Q: How does a small protein grip a surface crowded with arginine and lysine, whose positive charges sit on long, flexible, partly greasy side chains? The target is a bacterial ArsC family transcriptional regulator, and the design is a 93-residue minibinder.

Target sequence: MKLYQYPKCSTCRNAVKFLRAHTVEFQSIDITLQPPTVDELRTMLAAYGGEIGRLFNRSGVRYRELKLKDSLPTMSEAEALALLASDGKLIKRPFLVGTTGPSLVGFKADEWQAVV

Starting binder: MTLEEFLKKILKQLFYSKGEEEEYNFDVEGKDVEVTLVGNKAYVDIDGVWFVIEPVKENEFTLIVEEDKGDYEEYYKIIEEFAKENNIKLIKV

Co-folded model of the target and the binder:
């Protein structure tokens, strides 16, 4: 499994602690240095029923700077995925790419039981 | 958590902040709440409604509503009542 995470995110640190407590092997990747690929983002989008907003870090400074609250509703899915892949500061985290289990974004311990 | 517990937590974090960036996600009474602390500001998204909270001095902060796509007056009234109940001076700008 790949875990795209941000070191300055307390929710991400909780997800790491959860996976380690269950002896889950995963690759930890700093999402701001190496964002998920477009293919990984597309798979996650499908897991969340095509709700592109679920993939965005809405409280983030980059989201505000780009005025995405106003522009995202008129953006095509392809444009939104390309934007997310270009700037990991925009991507909601932790971002878990599943292998045999589900792909998940945002840490909730009850949901993440499915990957342990 | 309750809205009161959330507000107390964020105000405490902001008051004692050293300006380091920190991100949080909460479930507050069934709402998805995202927070970024950076500088001396808290950038809050509550179910698509945005606020910026800035400390002015001990027990005094400003609330800035960035854009209204939802019922921001409901959230503002709740925050205002919380501030009164806890002897916290709220400044609307």
């Amino acid at each position: 499994m790949k875990l795209y995470q941000y070191p300055k995110c307390s929710t991400c640190r909780n997800a790491v602690k959860f996976l380690r407590a269950h002896t889950v092997e995963f690759q930890s990747i700093d999402i701001t240095l190496q964002p998920p690929t477009v293919d990984e983002l597309r798979t996650m989008l499908a897991a969340y029923g095509g709700e592109i907003g679920r993939l965005f870090n809405r409280s983030g400074v980059r989201y505000r700077e780009l005025k995405l609250k106003d522009s995202l509703p008129t953006m095509s899915e392809a444009e939104a995925l390309a934007l997310l892949a270009s700037d990991g500061k925009l991507i909601k985290r932790p971002f878990l790419v599943g292998t045999t289990g589900p792909s998940l974004v945002g840490f909730k311990a009850d949901e993440w039981q499915a990957v342990v | 958590m309750t809205l009161e517990e959330f507000l107390k937590k964020i105000l405490k974090q902001l008051f004692y902040s050293k300006g380091e960036e920190e991100e949080y996600n909460f479930d507050v009474e069934g709402k998805d709440v995202e927070v970024t602390l950076v500088g001396n500001k808290a950038y809050v998204d509550i179910d698509g409604v945005w606020f910026v909270i800035e400390p002015v001095k001990e027990n005094e902060f400003t609330l800035i509503v960035e854009e209204d796509k939802g019922d921001y007056e409901e959230y503002y009234k709740i925050i205002e009542e919380f501030a009164k109940e806890n002897n916290i001076k709220l400044i609307k700008v």

A: Such side chains can accept charge pairing, hydrogen bonding or packing, so each binder position presents a choice. All structures and outcomes here are computed predictions, plausible but unconfirmed by measurement.

Q: Take each binder mutation against the running best. Glu67, on strand 5, only grazes target Lys69. What does Glu67 to Lys do?

A: It is predicted to be harmless. The lysine finds no lasting partner, so the position is probably too peripheral for charge to matter. Only gains are carried forward, so the starting binder stays.

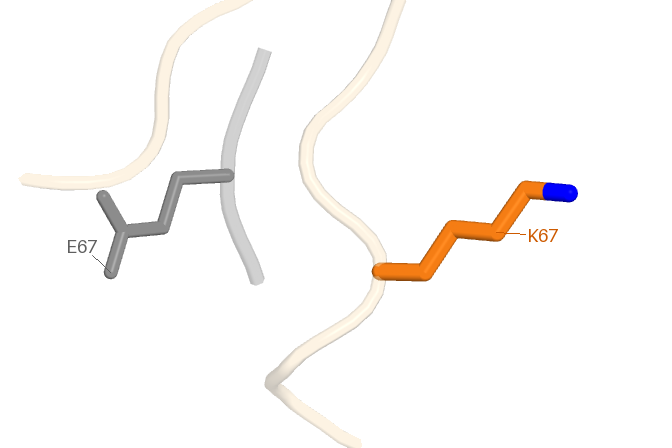
Glu67 to Lys, with the old binder overlaid on the new pose, the old side chain gray and the new orange; target residues, blue in close-ups, are too distant to appear. The close-ups each come from a single predicted structure, whose polar contacts are dashed; the text goes by what most predictions agree on, which may be fewer bonds.

Q: Asp32, on strand 2, forms salt bridges with target Arg58 and Lys92. What about Asp32 to Leu?

A: That is a predicted loss. The mutant cannot be placed reliably on the target, so its contacts are unknown, but removing an acid between two positive groups is the likely cause.

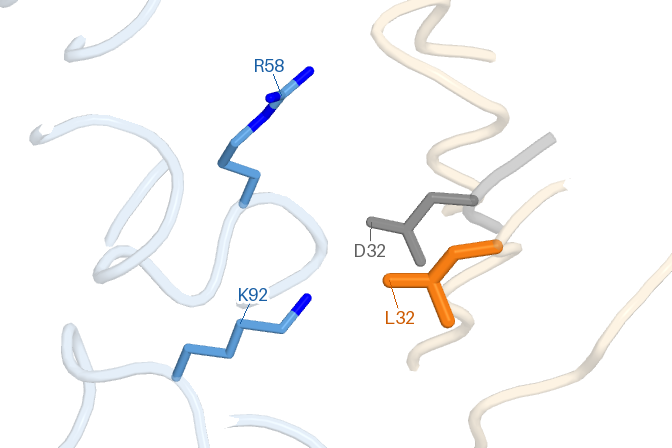
Asp32 to Leu, with target Arg58 and Lys92.

Q: Asp45, on strand 3, lies against target Arg58 and pairs with its charge. How does Asp45 to Tyr fare?

A: It brings a large predicted gain and becomes the running best. Tyrosine hydrogen-bonds to Arg58 and rests against it, suggesting that a broad ring with a polar tip suits this spot better than a short acid. Elsewhere, binder Glu21 gains a salt bridge to target Lys8.

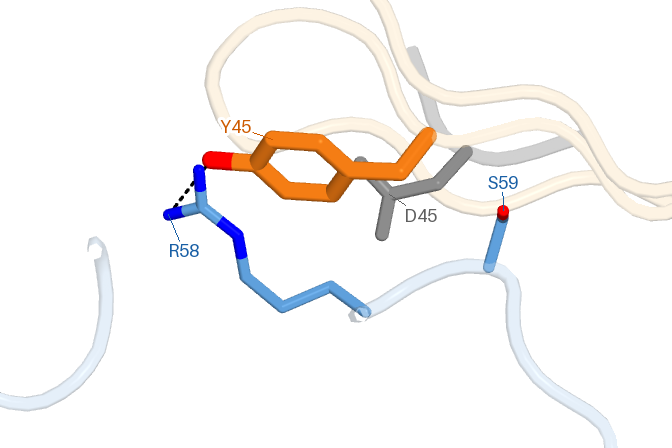
Asp45 to Tyr, with target Arg58 and Ser59.

Q: On strand 1, Asn25 touches target Lys92 and makes backbone-mediated hydrogen bonds with Thr11, Arg93 and Phe107. And Asn25 to Gln?

A: The mutant scores level with the running best. Those hydrogen bonds persist and another forms to target Asn57, while binder Thr36 loses one to target Ser59. The changes may cancel.

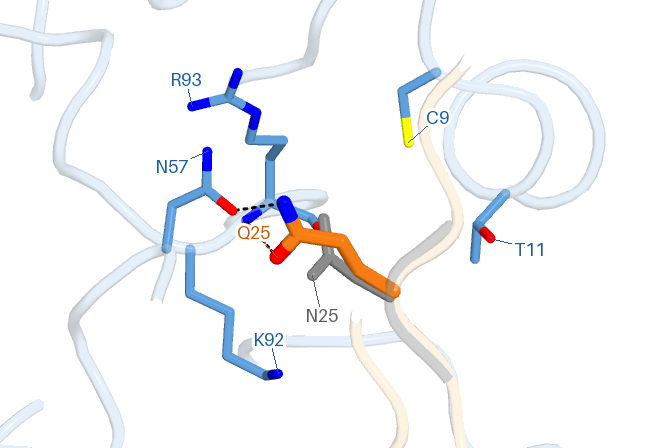
Asn25 to Gln, with target Thr11, Asn57, Lys92 and Arg93.

Q: Glu34, on strand 2, forms salt bridges with target Arg58 and Lys92 and hydrogen-bonds to the Arg58 backbone. What follows from Glu34 to His?

A: It is predicted to weaken binding. Histidine keeps the backbone bond and lies against target Asn57, Arg58, Ser59 and Lys92, but both bridges go. Its ring may fit awkwardly here, with no charge pairing to compensate.

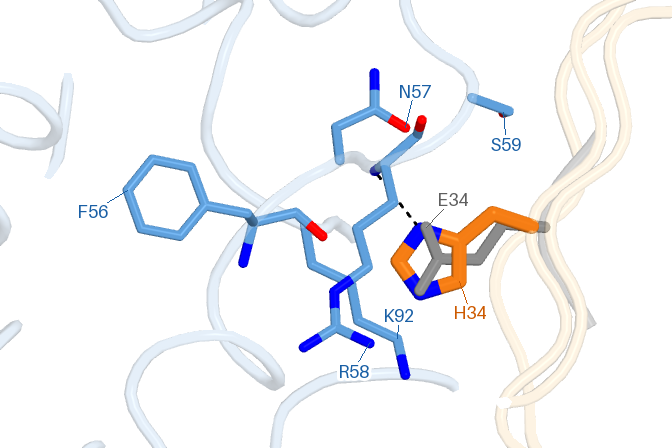
Glu34 to His, with target Asn57, Arg58, Ser59 and Lys92.

Q: Loop residue Glu21 hydrogen-bonds to target Tyr6 and pairs with Lys8. What happens with Glu21 to Ala?

A: Predicted binding hardly moves. Alanine only brushes Lys8, so the glutamate's contacts seem dispensable.

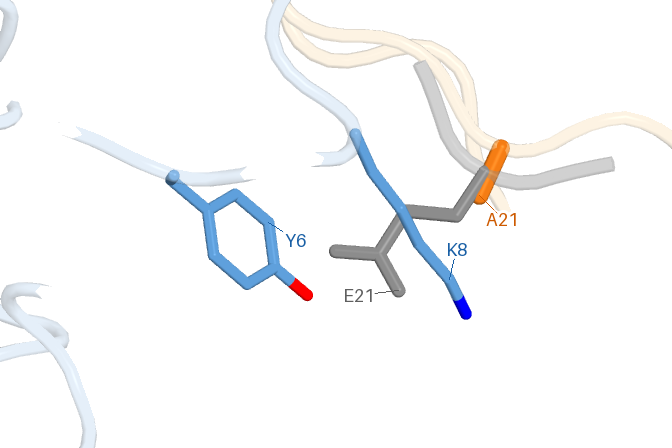
Glu21 to Ala, with target Tyr6 and Lys8.

Q: Back at Glu34, bridging target Arg58 and Lys92, what about Glu34 to Ser?

A: This mutation is predicted to be harmless. Serine gives up the bridges but hydrogen-bonds to the backbone and side chain of target Ser59. That may compensate, and it suggests that lost charge alone does not explain the histidine result.

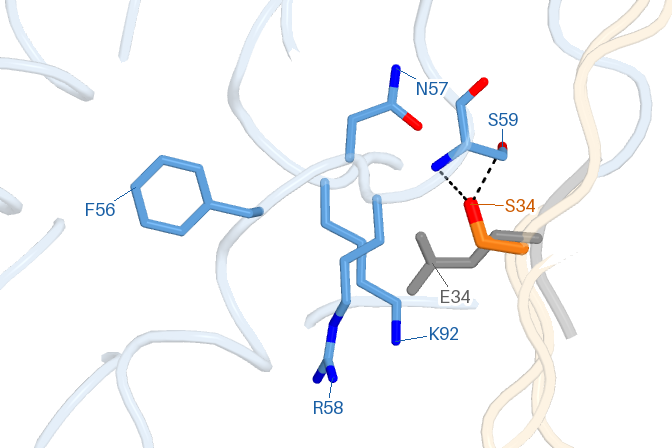
Glu34 to Ser, with target Arg58, Ser59 and Lys92.

Q: Phe26, on strand 1, makes only glancing contact with target Thr11 and Phe107. How does Phe26 to Glu compare?

A: It scores above the running best and is kept alongside Tyr45. Glutamate sits against Thr11 and hydrogen-bonds to it, which probably outweighs the backbone bond lost between binder Asn25 and target Phe107.

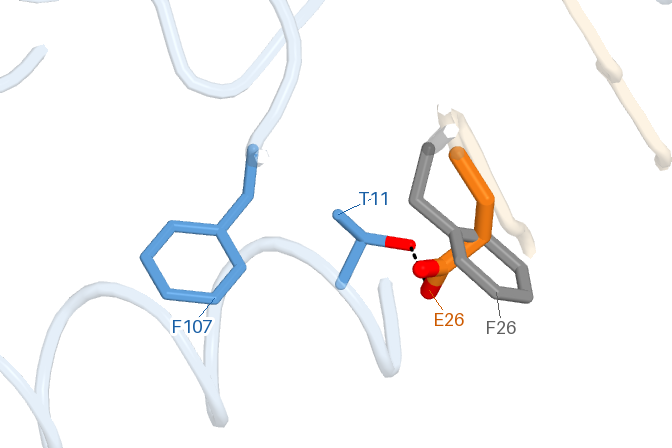
Phe26 to Glu, with target Thr11 and Phe107.

Q: With Glu26 in place, Glu34 still pairs with target Arg58 and Lys92. What does Glu34 to Ser do now?

A: Again the prediction is essentially unchanged. Serine makes the same bonds to target Ser59, apparently an even trade in either background. Glu34 stays.

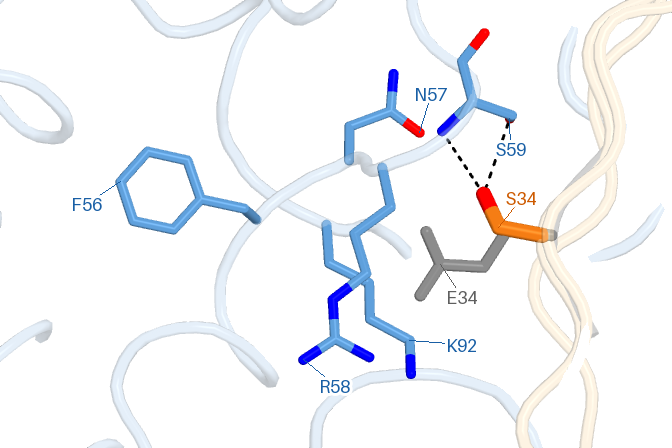
Glu34 to Ser in the Glu26 binder, with target Arg58, Ser59 and Lys92.

Q: Glu21 currently leans on target Lys8 and forms a salt bridge with it. And Glu21 to Asp?

A: Neither gain nor loss is predicted. The shorter acid scarcely reaches Lys8, another sign that this bridge contributes little.

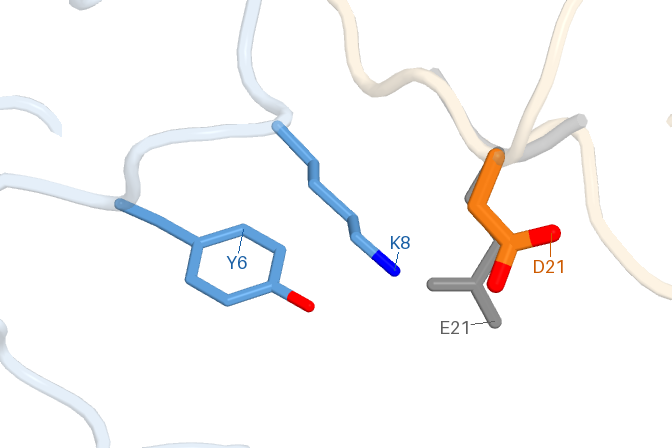
Glu21 to Asp, with target Tyr6 and Lys8.

Q: Glu66, on strand 5, pairs with the charge of target Arg64. What comes of Glu66 to Tyr?

A: It is predicted to be harmful. Tyrosine hydrogen-bonds to Arg64 and lies against it, but the salt bridge disappears, as does one between binder Asp27 and target Lys108. The ring's contacts apparently fail to repay those losses.

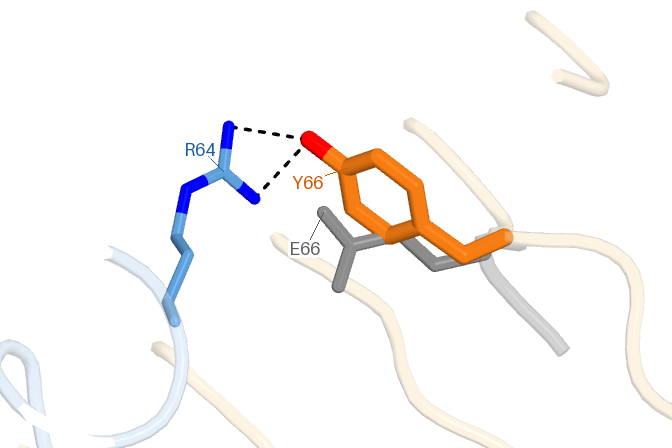
Glu66 to Tyr, with target Arg64.

Q: Val52, on strand 4, hardly reaches target Arg64. What about Val52 to Trp?

A: It is predicted to strengthen binding, and this mutant becomes the running best. Tryptophan rests against Arg64, probably supplying surface that valine is too small to offer. Binder Glu66 loses its bridge to Arg64, so that pairing seems inessential here.

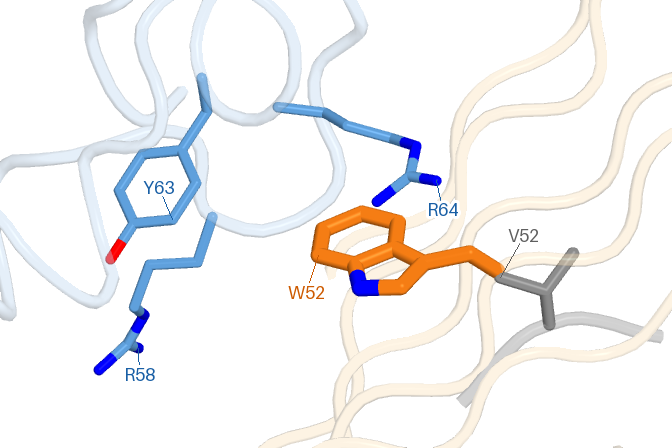
Val52 to Trp, with target Arg58, Tyr63 and Arg64.

Q: With that ring against target Arg64, what does Trp52 to Glu do?

A: The mutant scores below the running best, so Trp52 stays. Glutamate does form a salt bridge with Arg64, which suggests that broad packing is worth more than charge pairing at this position.

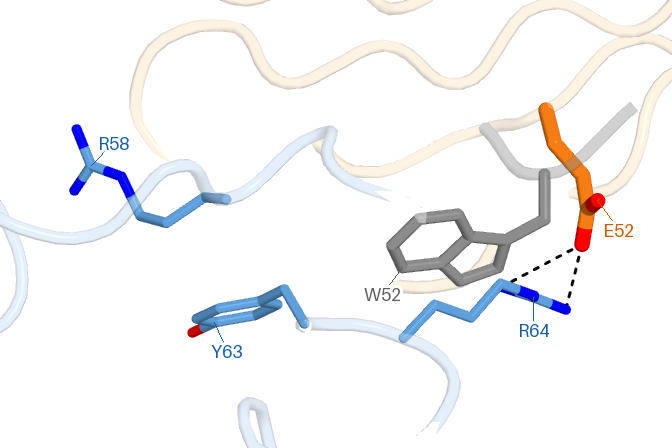
Trp52 to Glu, with target Arg58, Tyr63 and Arg64.

Q: Asp32 still bridges target Arg58 and Lys92. How does Asp32 to Glu fare?

A: It scores about the same. Both bridges survive, and a new one to target Arg54 brings no evident benefit. Taken with the leucine mutant, this suggests that charge matters more than length here.

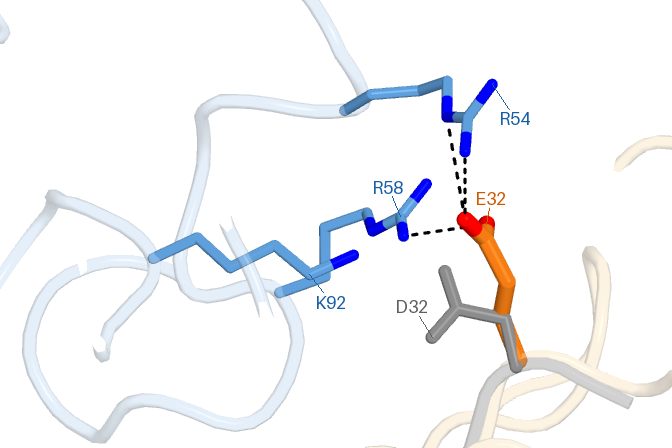
Asp32 to Glu, with target Arg54, Arg58 and Lys92.

Q: Glu21 now touches target Tyr6 and Lys8, hydrogen-bonding to the tyrosine. And Glu21 to Gln?

A: The predicted effect is neutral. Glutamine hydrogen-bonds to both, but as with alanine and aspartate, the position seems indifferent, perhaps because water competes for these contacts.

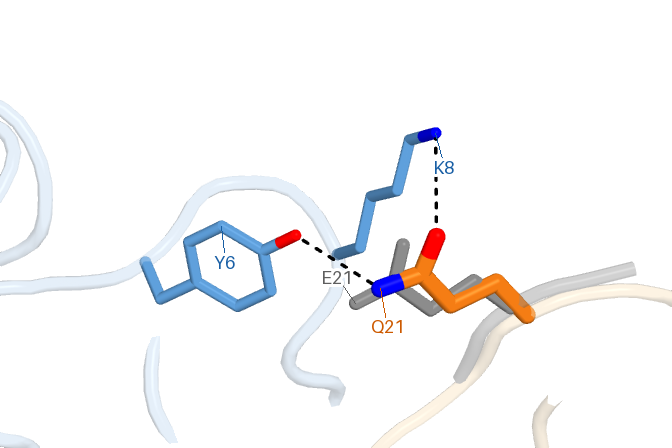
Glu21 to Gln, with target Tyr6 and Lys8.

Q: Ile64, on strand 5, just skims target Arg64. What happens with Ile64 to Val?

A: No real change is predicted. Valine skims the same arginine, so the missing methyl group probably does little at the interface.

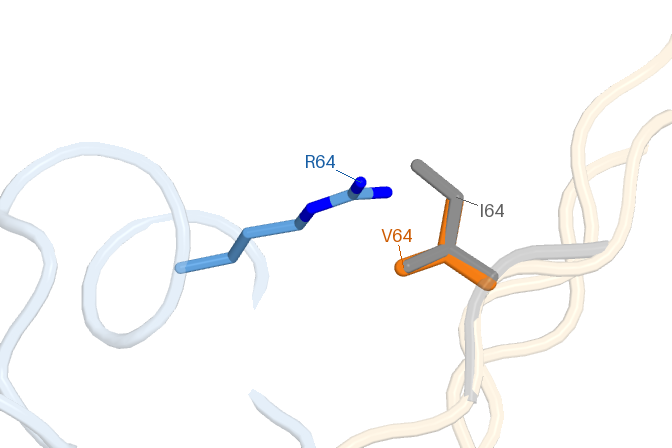
Binder Ile64 to Val, with target Arg64.

Q: Asp27, on strand 1, sits against target Lys108 in a salt bridge. What about Asp27 to Asn?

A: Predicted binding holds steady. Asparagine keeps the contact without the charge pair, and binder Asp32 loses its bridge to target Lys92. Neither bridge appears essential.

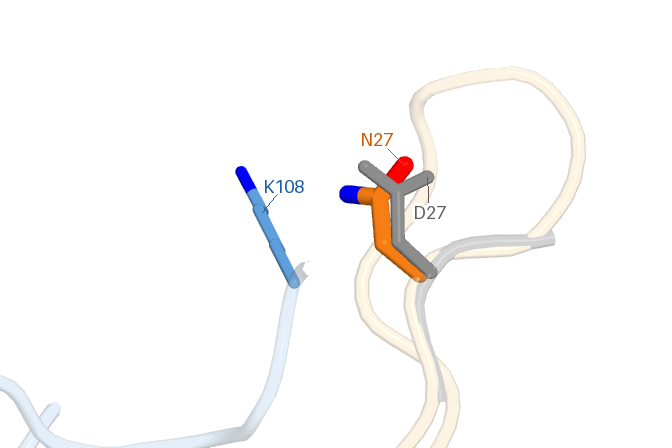
Asp27 to Asn, with target Lys108.

Q: Glu23, on strand 1, touches target Tyr6 and Cys9, bonds backbone to backbone with Lys8 and Ser10, and bridges to Arg93. What does Glu23 to Gln do?

A: It is predicted to be harmless. The packing and backbone bonds remain, and a hydrogen bond to Arg93 replaces the bridge. Shape and backbone pairing probably count for more than charge.

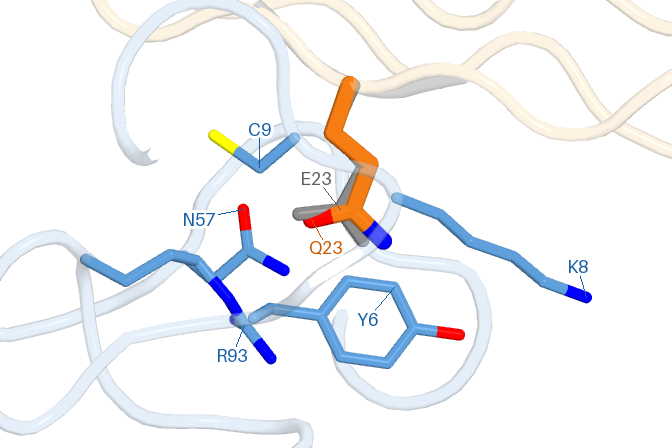
Glu23 to Gln, with target Tyr6, Lys8, Cys9 and Arg93.

Q: Glu26 touches target Thr11 and hydrogen-bonds to it. How does Glu26 to Asp compare?

A: The two score alike, so Glu26 stays. Aspartate keeps both interactions, suggesting that either acid has enough reach.

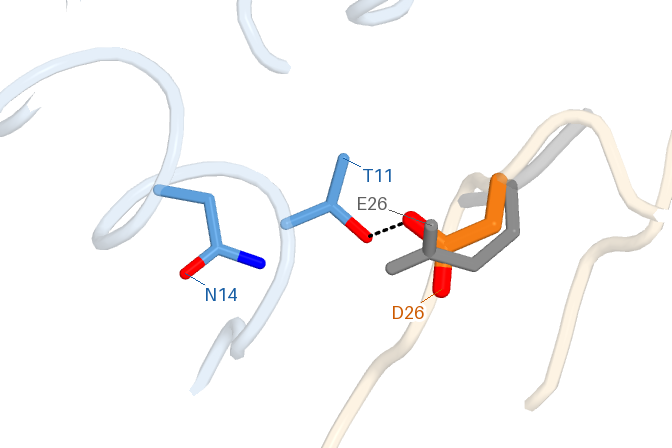
Glu26 to Asp, with target Thr11 and Asn14.

Q: Which design is best overall?

A: The one combining Asp45 to Tyr, Phe26 to Glu and Val52 to Trp. It scores far above the start, and its interface is modelled with confidence.

Final binder: MTLEEFLKKILKQLFYSKGEEEEYNEDVEGKDVEVTLVGNKAYVYIDGVWFWIEPVKENEFTLIVEEDKGDYEEYYKIIEEFAKENNIKLIKV

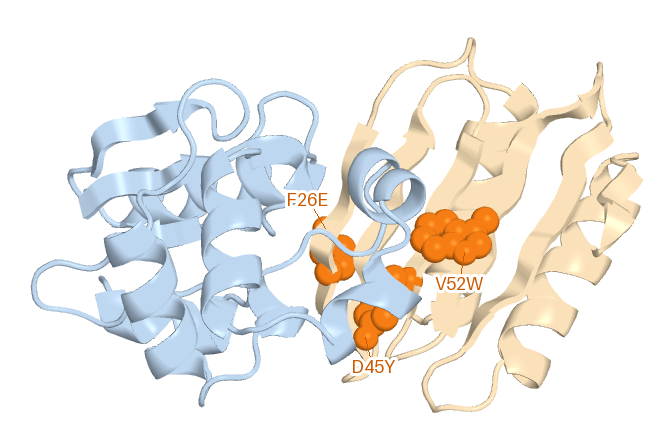
The final complex, target pale blue and binder pale orange, with binder Glu26, Tyr45 and Trp52 as orange spheres.

Q: What does this target want from a binder?

A: The predictions favor a sheet that mixes acids with aromatic rings. On the binder, that means tyrosine at 45 against target Arg58, tryptophan at 52 against target Arg64, an acid at 26 to hydrogen-bond with target Thr11, and an acid at 32 near target Arg58 and Lys92. Position 34 takes glutamate or a small hydrogen-bonding serine. Backbone pairing at 23 persists with acid or amide, while 21, 27, 64 and 67 tolerate the mutations tried.

They disfavor leucine at 32, histidine at 34, tyrosine at 66, and trading the ring at 52 for an acid. Avoid assuming that every target arginine wants a negative partner: the favored side chain depends on the position from which the binder approaches it.